How can an antibody grip a surface where greasy side chains lie right beside charged ones? The target here is an IS4 family transposase from Streptomycetaceae, possibly a single domain of it. Its helices present leucines, a methionine and aromatic rings among aspartates and arginines, so a binder must cover nonpolar surface without burying a charge that has no partner. All structures and outcomes below are model predictions, and experiments might tell a different story.

Target sequence: MRPRTPYPSDLSDARWELIRPTLETWRRDRAGIRRPTHDLRVLMDAILYVDRTGIPWRYLPHDFPPWQSVYGYFAHWQTDGVLDRLTGLLGSREPSHGPSHSKR

Starting antibody Fv: VH: EVQLVQSGAEVKKPGDSLKISCKGSGYSFTDSRIGWVRQKPGKGLEWMGIIYPDTSVARYSPSSLGQVSISVDKSISTAYLQWSSLKASDTAMYYCARAWKGGIFRPLEDVLDYWGQGTLVTVSS VL: QSVLTQPPSVSAAPGQKVTISCSGSNSNIGFFRVSWYQQLPETAPKLLIYENNKRPSGIPDRFSGSKSGTSATLGITGLQTGDEADYYCGTGDRSIELGVFGTGTKVTVL

Predicted structure:
Amino acid sequence: MRPRTPYPSDLSDARWELIRPTLETWRRDRAGIRRPTHDLRVLMDAILYVDRTGIPWRYLPHDFPPWQSVYGYFAHWQTDGVLDRLTGLLGSREPSHGPSHSKR
Amino acid sequence: EVQLVQSGAEVKKPGDSLKISCKGSGYSFTDSRIGWVRQKPGKGLEWMGIIYPDTSVARYSPSSLGQVSISVDKSISTAYLQWSSLKASDTAMYYCARAWKGGIFRPLEDVLDYWGQGTLVTVSS
Amino acid sequence: QSVLTQPPSVSAAPGQKVTISCSGSNSNIGFFRVSWYQQLPETAPKLLIYENNKRPSGIPDRFSGSKSGTSATLGITGLQTGDEADYYCGTGDRSIELGVFGTGTKVTVL
């Protein structure tokens, strides 16, 4: 397996440490999964790459895990509420970024 | 305050080319996506596509793919919608809107929180 | 082809309540959060509800949203003549990797 070259969208070590316990707890709660087929941090970096760049999932660069696997984890994490929890841990994109339709 | 200002109404003939614009202000232009929405006369809203200004990556609805081009010039905070050859069926109001979402792990969860005033395009023979 | 189905119209007297349904599938409403847009006559749409049931600043609490399974609902209580408009639901869609809108509902105040 080739080492992956870092992307600007990749998690910093600090952000990874904030979310790692939540992801590892999710993994343990899914009984029988001691170690996923793919590194959880790499999966998160792939989701961030898609979110940041806007590419279709199937265009995910091949130095990430297969896009079908990445999408599968994304879908499970969305369904299980994990993605909402991670957003809270990293801090929402600021209170002032909530939708607004009128000026003061 | 966030504003999206679109270019003026256009009256065209079939076969004409056209490029309409949408200038954003009052926010960091590259931090949000820009969506384009079509509304044909008497009809509902229809997504045409979305562009990521920082990367210039655009995605298109199936009906828009190959029919129109979405682009951006981030140096002037402006997005564009462009036809090489207009058809009468392109007669519609065209809106741009800022796409926002509340978290970073949220592909396809865009919400259109600020809308341009619309550009009416009339294509008649 | 990915379209969310809404009733073409609903109506009620001032002060009454209307609800607007939005029916989709597992590829859209069943997976993504729902937003609602108000389009007053001859104006651009305006965001009314986001993330299923949240109101942007300036939207009164007589507008409410909910989602269950593959369907979503907009509620308007205390109906006013200024609420006469077209209303659209919206969400993401996995099959086309883009957003989709509902077919739209005209609200008429009797």

Antibody residues are marked HC (heavy chain) or LC (light chain), and unmarked residues are the target's. Numbering is sequential along each chain. The starting design is the current lead until a variant ranks higher.

What happens when three charges are removed at once? Step 1 makes HC Val57Tyr/Lys101Phe/Arg106Leu/Asp113Gln. In CDR-H3, HC Lys101 forms a salt bridge with Asp51, HC Arg106 forms one with Asp84, and HC Asp113 rests on Pro99. HC Val57, in CDR-H2, grazes Thr53, Gly54 and Ile55.

Result: The variant ranks lower, and the lead stays. No reliable pose emerges, so new contacts cannot be read. Leaving both aspartates without their partners is a plausible cause, but the four mutations cannot be separated.

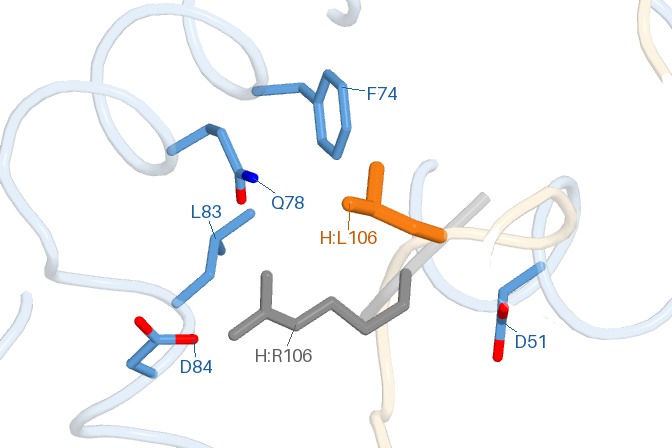
HC Arg106Leu is shown near Asp51, Gln78 and Asp84, with the old side chain gray, the new one orange and target residues blue. Each close-up shows one of several predicted models, with close polar atoms joined by dashes; the text counts only contacts that most of the models share.

What does a larger ring do against a proline? Step 2 makes LC Tyr50Trp, at a framework position that packs on Pro99.

Result: The rank holds about level, and the mutation is not kept. The tryptophan finds no lasting contact, while HC Phe105 loses Leu83 and LC Arg94 stops packing on Tyr71. The ring's contact with Pro99 seems to count for little.

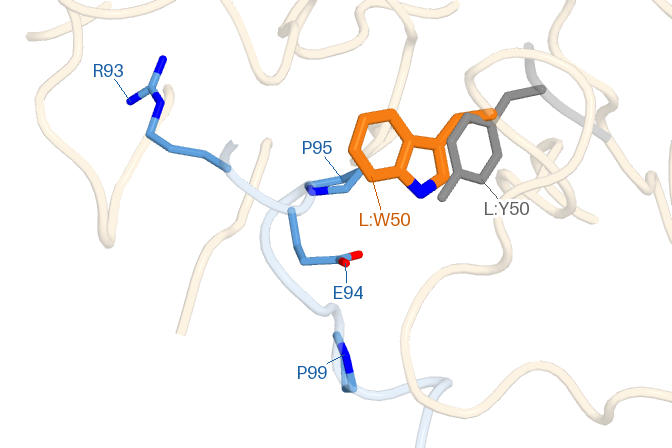
LC Tyr50Trp is shown with Arg93, Glu94, Pro95 and Pro99.

Suppose one loop gives up a tyrosine and another gains one? Step 3 makes HC Tyr52Val/Ile104Tyr. HC Tyr52, in CDR-H2, lies against Thr53 and Gly54, and HC Ile104, in CDR-H3, against Leu48 and Leu90.

Result: The modelled interaction gets stronger, and this becomes the current lead. HC Val52 retains Thr53, while HC Tyr104 keeps both leucines and adds a hydrogen bond from its backbone to Thr87. Nearby, HC Arg33 engages Asp51 and HC Val57 settles on Ile55, although HC Tyr114 loses its bond to Ser100. The smaller valine may let neighboring residues approach, but either mutation could be responsible.

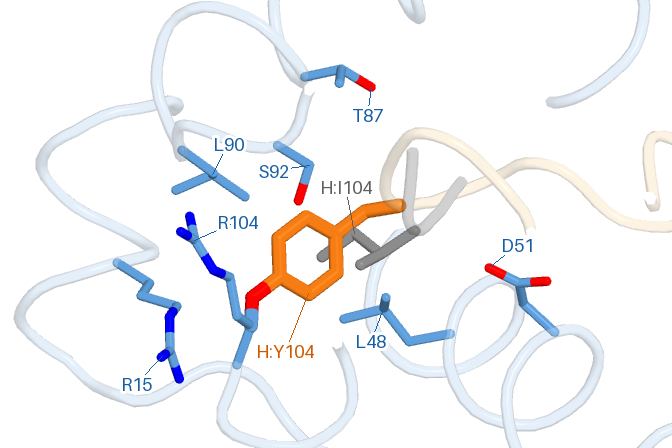
HC Ile104Tyr is shown with Arg15, Leu48, Thr87 and Leu90.

Can histidine stand in for arginine? Step 4 makes HC Arg33His in CDR-H1, where the arginine both pairs with the charge of Asp51 and hydrogen-bonds to its backbone.

Result: The modelled interaction gets weaker, so arginine stays. The histidine bonds to the backbone of Arg52 instead, and LC Arg94 loses its packing on Tyr71. Shorter and mostly neutral, histidine is probably a poor partner for Asp51.

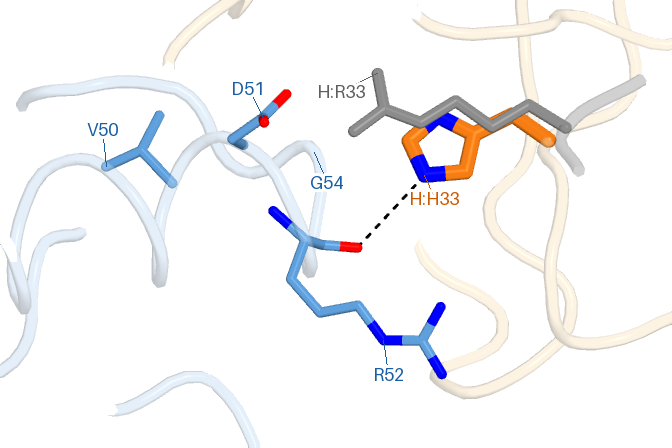
HC Arg33His is shown with Val50, Asp51, Arg52 and Gly54.

What does a side chain do where CDR-H3 has none? Step 5 makes HC Gly102Val, replacing a residue that only brushes Thr87.

Result: Little changes in rank, and glycine is retained. The valine makes no steady contact. HC Arg33 loses its salt bridge with Asp51, which suggests that this charge pairing alone does not explain step 4.

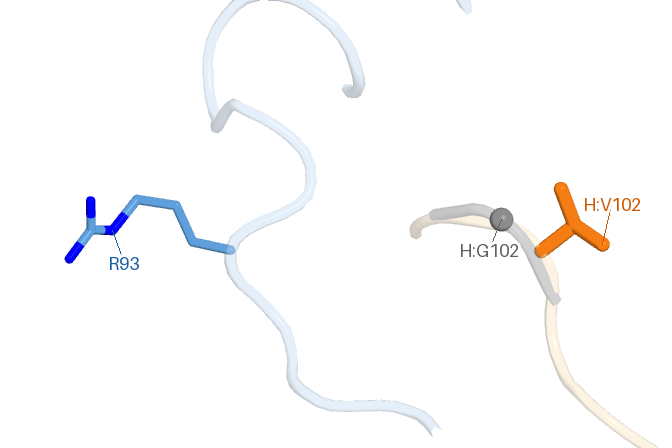
HC Gly102Val is shown beside Arg93.

How does CDR-H3 respond to broader remodelling? Step 6 makes HC Trp100Tyr/Lys101Arg/Pro107Val/Leu108Phe. At this point HC Trp100 packs on His101, and HC Lys101 pairs with Asp51. HC Pro107 sits against Val50, Asp51, Trp57 and Phe74, while HC Leu108 has no stable partner.

Result: This design ranks higher, and all four mutations pass into the current lead. HC Tyr100 lies along Arg93, Glu94 and Pro95, bonding to the Arg93 backbone. HC Arg101 keeps the salt bridge, HC Val107 keeps the proline's contacts, and HC Phe108 reaches Trp57, though HC Arg106 loses a backbone bond to Asp51. Added aromatic packing with the charge preserved is a reasonable explanation, but the credit belongs to the group.

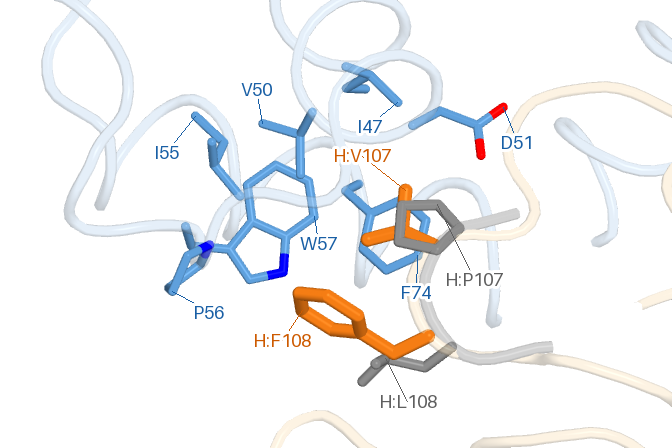
HC Pro107Val/Leu108Phe is shown with Val50, Asp51, Trp57 and Phe74.

What follows from shortening a side chain in each CDR3? Step 7 combines HC Glu109Asn with LC Leu98Gly. The glutamate hydrogen-bonds to Gln78, and the leucine has no consistent target contact.

Result: The modelled interaction is about as strong as before, and the lead is unchanged. Neither new residue holds the target. HC Tyr104 loses Leu48 and Thr87, and HC Phe105 loses Leu90, but HC Arg106 regains its backbone bond to Asp51 and HC Tyr114 picks up Gly98. These shifts may offset one another.

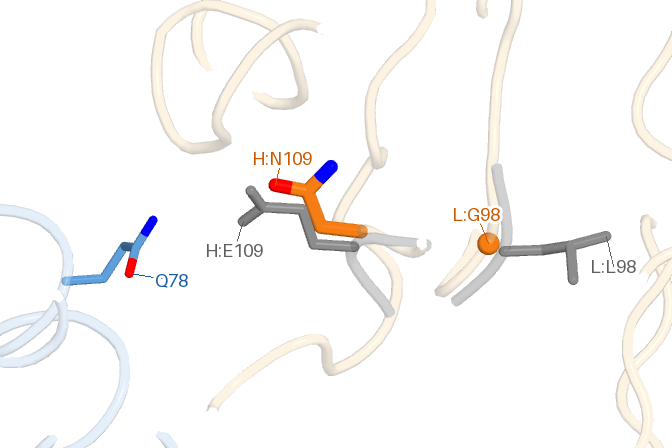
HC Glu109Asn and LC Leu98Gly are shown with Gln78.

And if CDR-H3 receives prolines and aliphatic side chains? Step 8 makes HC Gly102Leu/Tyr104Ile/Val107Pro/Glu109Pro. HC Gly102 skims Thr87, Ser92 and Arg93. HC Tyr104 covers Leu48 and Leu90 and bonds to Arg15 and Thr87. HC Val107 touches Val50, Asp51, Trp57 and Phe74, and HC Glu109 bonds to Gln78.

Result: The design ranks lower and is set aside. HC Pro107 matches the valine's contacts, but HC Ile104 holds only Leu90, and HC Leu102 and HC Pro109 hold nothing steadily. HC Phe105 loses Ile47 and its backbone bond to Asp51, while LC Glu97 gains Trp57. Replacing a glycine and adding prolines may restrict the loop's shape, though no single mutation can be blamed.

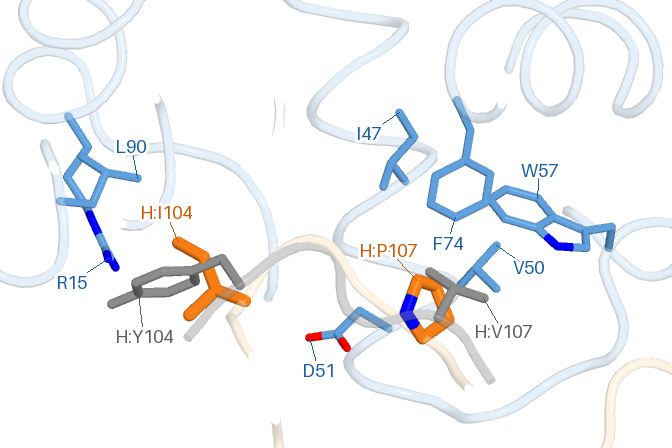
HC Val107Pro/Tyr104Ile is shown with Arg15, Asp51, Trp57, Phe74 and Leu90.

How does a leucine compare with a ring in the nonpolar patch? Step 9 makes HC Val52Ile/Phe105Leu. HC Val52 makes only glancing contact with Arg52, Thr53 and Gly54. HC Phe105 packs among Met44, Ile47, Leu48, Leu83, Leu86 and Leu90, with its backbone bonded to Asp51.

Result: The two designs rank about equally, so the lead stands. HC Leu105 keeps Met44, Leu48, Leu86 and the backbone bond, and HC Ile52 packs on Gly54. HC Arg101 gains a bond to the Asp51 backbone, HC Arg106 reaches Thr87, and HC Tyr104 trades its bond to Arg15 for packing. A smaller hydrophobe appears tolerable, perhaps because its neighbors compensate.

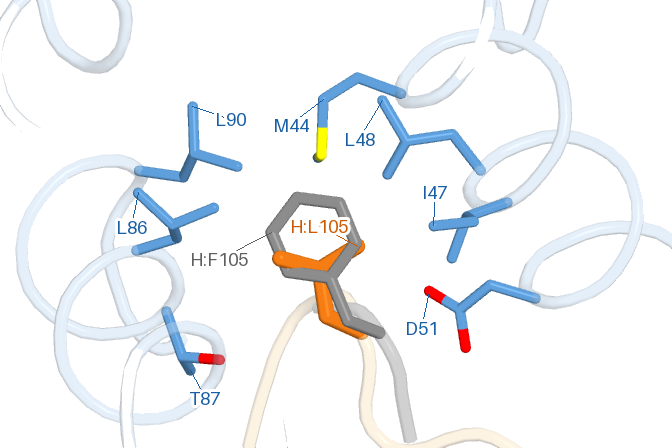
HC Phe105Leu is shown with Met44, Ile47, Leu48, Leu86 and Leu90.

What is a hydroxyl in CDR-L2 worth? Step 10 makes LC Ser57Ala, where the serine lightly touches Ser96 and Ser100.

Result: No real change in rank follows, and serine remains. The alanine's backbone bonds to His97, while HC Tyr104 loses Leu48. The hydroxyl apparently contributes little.

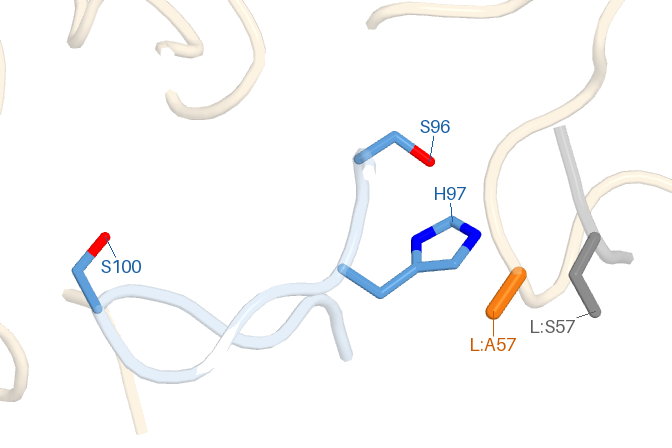
LC Ser57Ala is shown with Ser96, His97 and Ser100.

Which features of HC Tyr104 matter? Step 11 makes HC Tyr104Leu alone. The tyrosine bonds to Arg15, packs on Leu48 and Leu90, and bonds through its backbone to Thr87.

Result: The modelled interaction is essentially unchanged, and the lead keeps tyrosine. Leucine preserves everything except the Arg15 bond, so that bond looks dispensable. Nonpolar bulk and backbone placement may matter more, since the isoleucine of step 8 lacks both the Leu48 and Thr87 contacts.

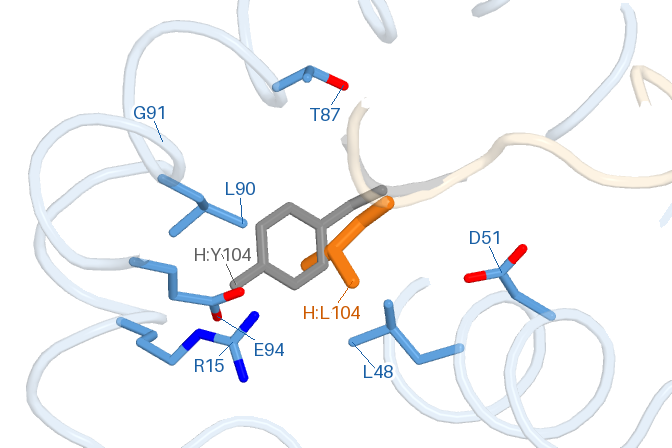
HC Tyr104Leu is shown with Arg15, Leu48, Thr87 and Leu90.

Does it matter which positive side chain meets an aspartate? Step 12 makes LC Arg33Lys in CDR-L1, where the arginine forms a salt bridge with Asp84.

Result: The modelled interaction gets stronger, giving a new current lead. Lysine keeps the salt bridge, and the pose shifts. HC Tyr104 now packs on Arg15, Thr87 and Arg93 while leaving Leu48, and HC Phe105 releases Ile47. This mutation acts alone, so it earns the credit; its more compact charged group may let the antibody seat differently.

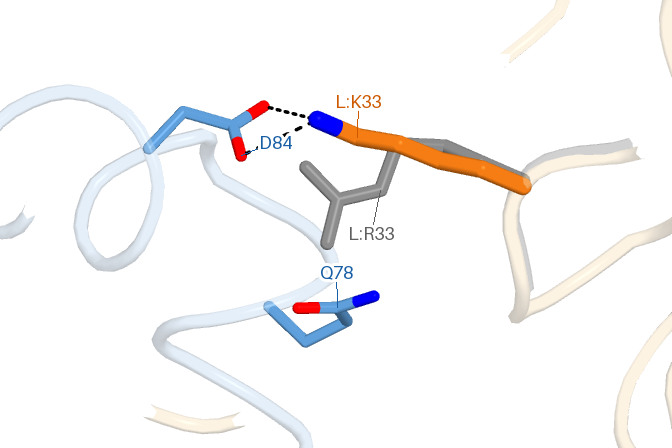
LC Arg33Lys is shown with Gln78 and Asp84.

What do scattered, mostly conservative changes add up to? Step 13 combines HC Gly103Thr/Arg106Lys/Tyr114Trp with LC Tyr50Phe. HC Gly103 grazes Thr87, the HC Arg106 backbone bonds to Asp51, and HC Tyr114 bonds to the Ser100 backbone. LC Tyr50 now has no steady contact.

Result: The rank scarcely moves, and none is carried forward. HC Thr103 packs on Thr87 as HC Tyr104 loses that packing. HC Lys106 keeps the backbone bond, which needs no particular side chain. HC Trp114 loses Ser100, and LC Phe50 meets Pro99. The exchanges seem to balance.

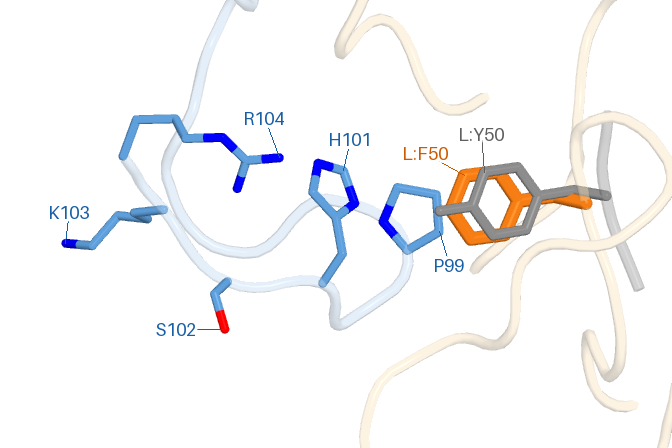
LC Tyr50Phe is shown with Pro99, His101 and Ser102.

Suppose the heavy chain loses a ring and the light chain gains one? Step 14 combines HC Tyr100Asn with LC Glu97Tyr. In the current lead, HC Tyr100 has no persistent target contact, and LC Glu97, in CDR-L3, packs on Pro56.

Result: The modelled interaction gets far weaker, and both mutations are dropped. The pose shifts, with LC Tyr97 on Trp57 and Tyr71 and HC Asn100 unengaged. HC Val107 loses Trp57 and HC Tyr104 loses its packing on Thr87, although HC Val52 gains Thr53 and HC Val57 gains Gly54. The new ring may compete for Trp57, or the old one may have supported CDR-H3; the contacts cannot settle which.

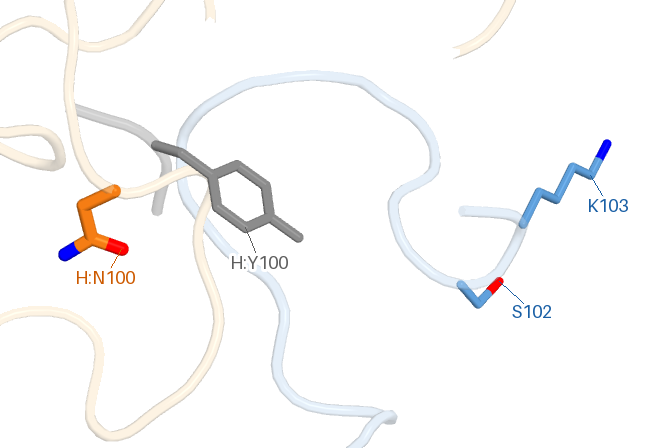
HC Tyr100Asn is shown with Ser102 and Lys103.

What if a charge in CDR-L3 is reversed? Step 15 makes LC Pro56Lys/Arg94Glu. LC Pro56, in CDR-L2, rests on His101, and LC Arg94 hydrogen-bonds to Tyr71.

Result: The variant ranks about the same and is not adopted. The lysine leaves His101, but the glutamate still bonds to Tyr71. A tyrosine hydroxyl can donate or accept a hydrogen bond, which may explain why either charge serves.

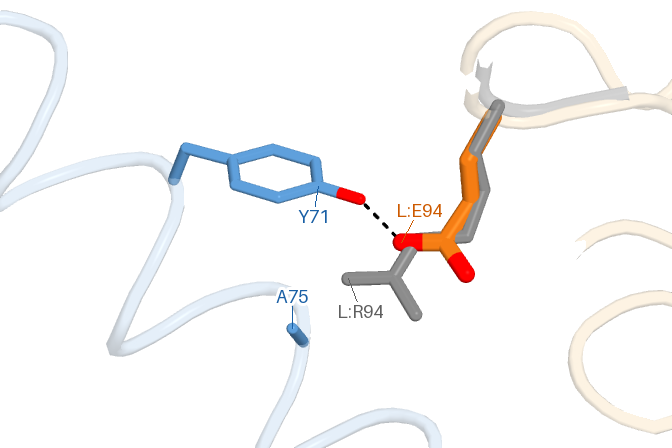
LC Arg94Glu is shown with Tyr71 and Ala75.

How does an aromatic side chain fare at that position? Step 16 makes LC Arg94Tyr, again replacing the arginine bonded to Tyr71.

Result: It ranks lower, and arginine stays. The new ring hardly reaches Tyr71. Elsewhere HC Tyr104 regains Leu48, and LC Ser57 and LC Ile59 engage His101, evidently without making up the loss. Flexible arginine and glutamate can probably aim a polar group at Tyr71 in a way the rigid ring cannot.

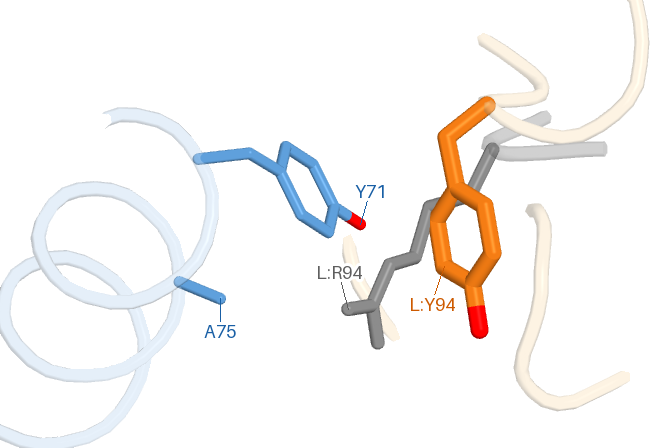
LC Arg94Tyr is shown with Tyr71 and Ala75.

The best design overall comes from step 12 and carries HC Tyr52Val/Trp100Tyr/Lys101Arg/Ile104Tyr/Pro107Val/Leu108Phe with LC Arg33Lys. It ranks far higher than the start, and its interface is predicted with moderate confidence.

Final design: VH: EVQLVQSGAEVKKPGDSLKISCKGSGYSFTDSRIGWVRQKPGKGLEWMGIIVPDTSVARYSPSSLGQVSISVDKSISTAYLQWSSLKASDTAMYYCARAYRGGYFRVFEDVLDYWGQGTLVTVSS VL: QSVLTQPPSVSAAPGQKVTISCSGSNSNIGFFKVSWYQQLPETAPKLLIYENNKRPSGIPDRFSGSKSGTSATLGITGLQTGDEADYYCGTGDRSIELGVFGTGTKVTVL

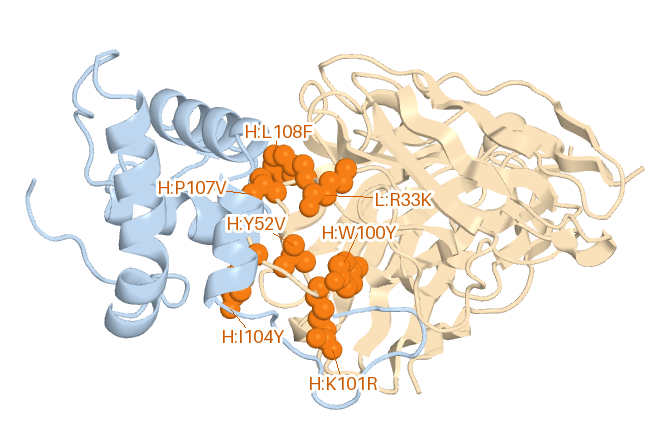
The final complex is shown with the target pale blue, the antibody pale orange and the side chains that differ from the start as orange spheres.

So what does this target want? The predictions favor a hydrophobic CDR-H3 flanked by positive charges. HC Phe105 fills the patch of Met44, Leu48, Leu83, Leu86 and Leu90, with HC Tyr104 beside it on Leu90; leucine appears tolerable at either position. HC Val107 and HC Phe108 cover Trp57, while HC Val107 and LC Phe31 meet Phe74. Asp51 takes backbone hydrogen bonds from CDR-H3 and prefers arginine to histidine at HC 33, whereas lysine is favored over arginine at LC 33, opposite Asp84. CDR-H2 adds a salt bridge from HC Asp54 to Arg52 and hydrogen bonds to the backbone of Thr53 and Gly54, and Tyr71 suits a flexible polar partner at LC 94.

The predictions argue against tyrosine at LC 94 and against three changes seen only as groups: stripping the charges from CDR-H3, loading it with prolines and branched side chains, and pairing HC Tyr100Asn with LC Glu97Tyr. They show little reward for adjusting contacts with the target's tail around Pro99 and His101.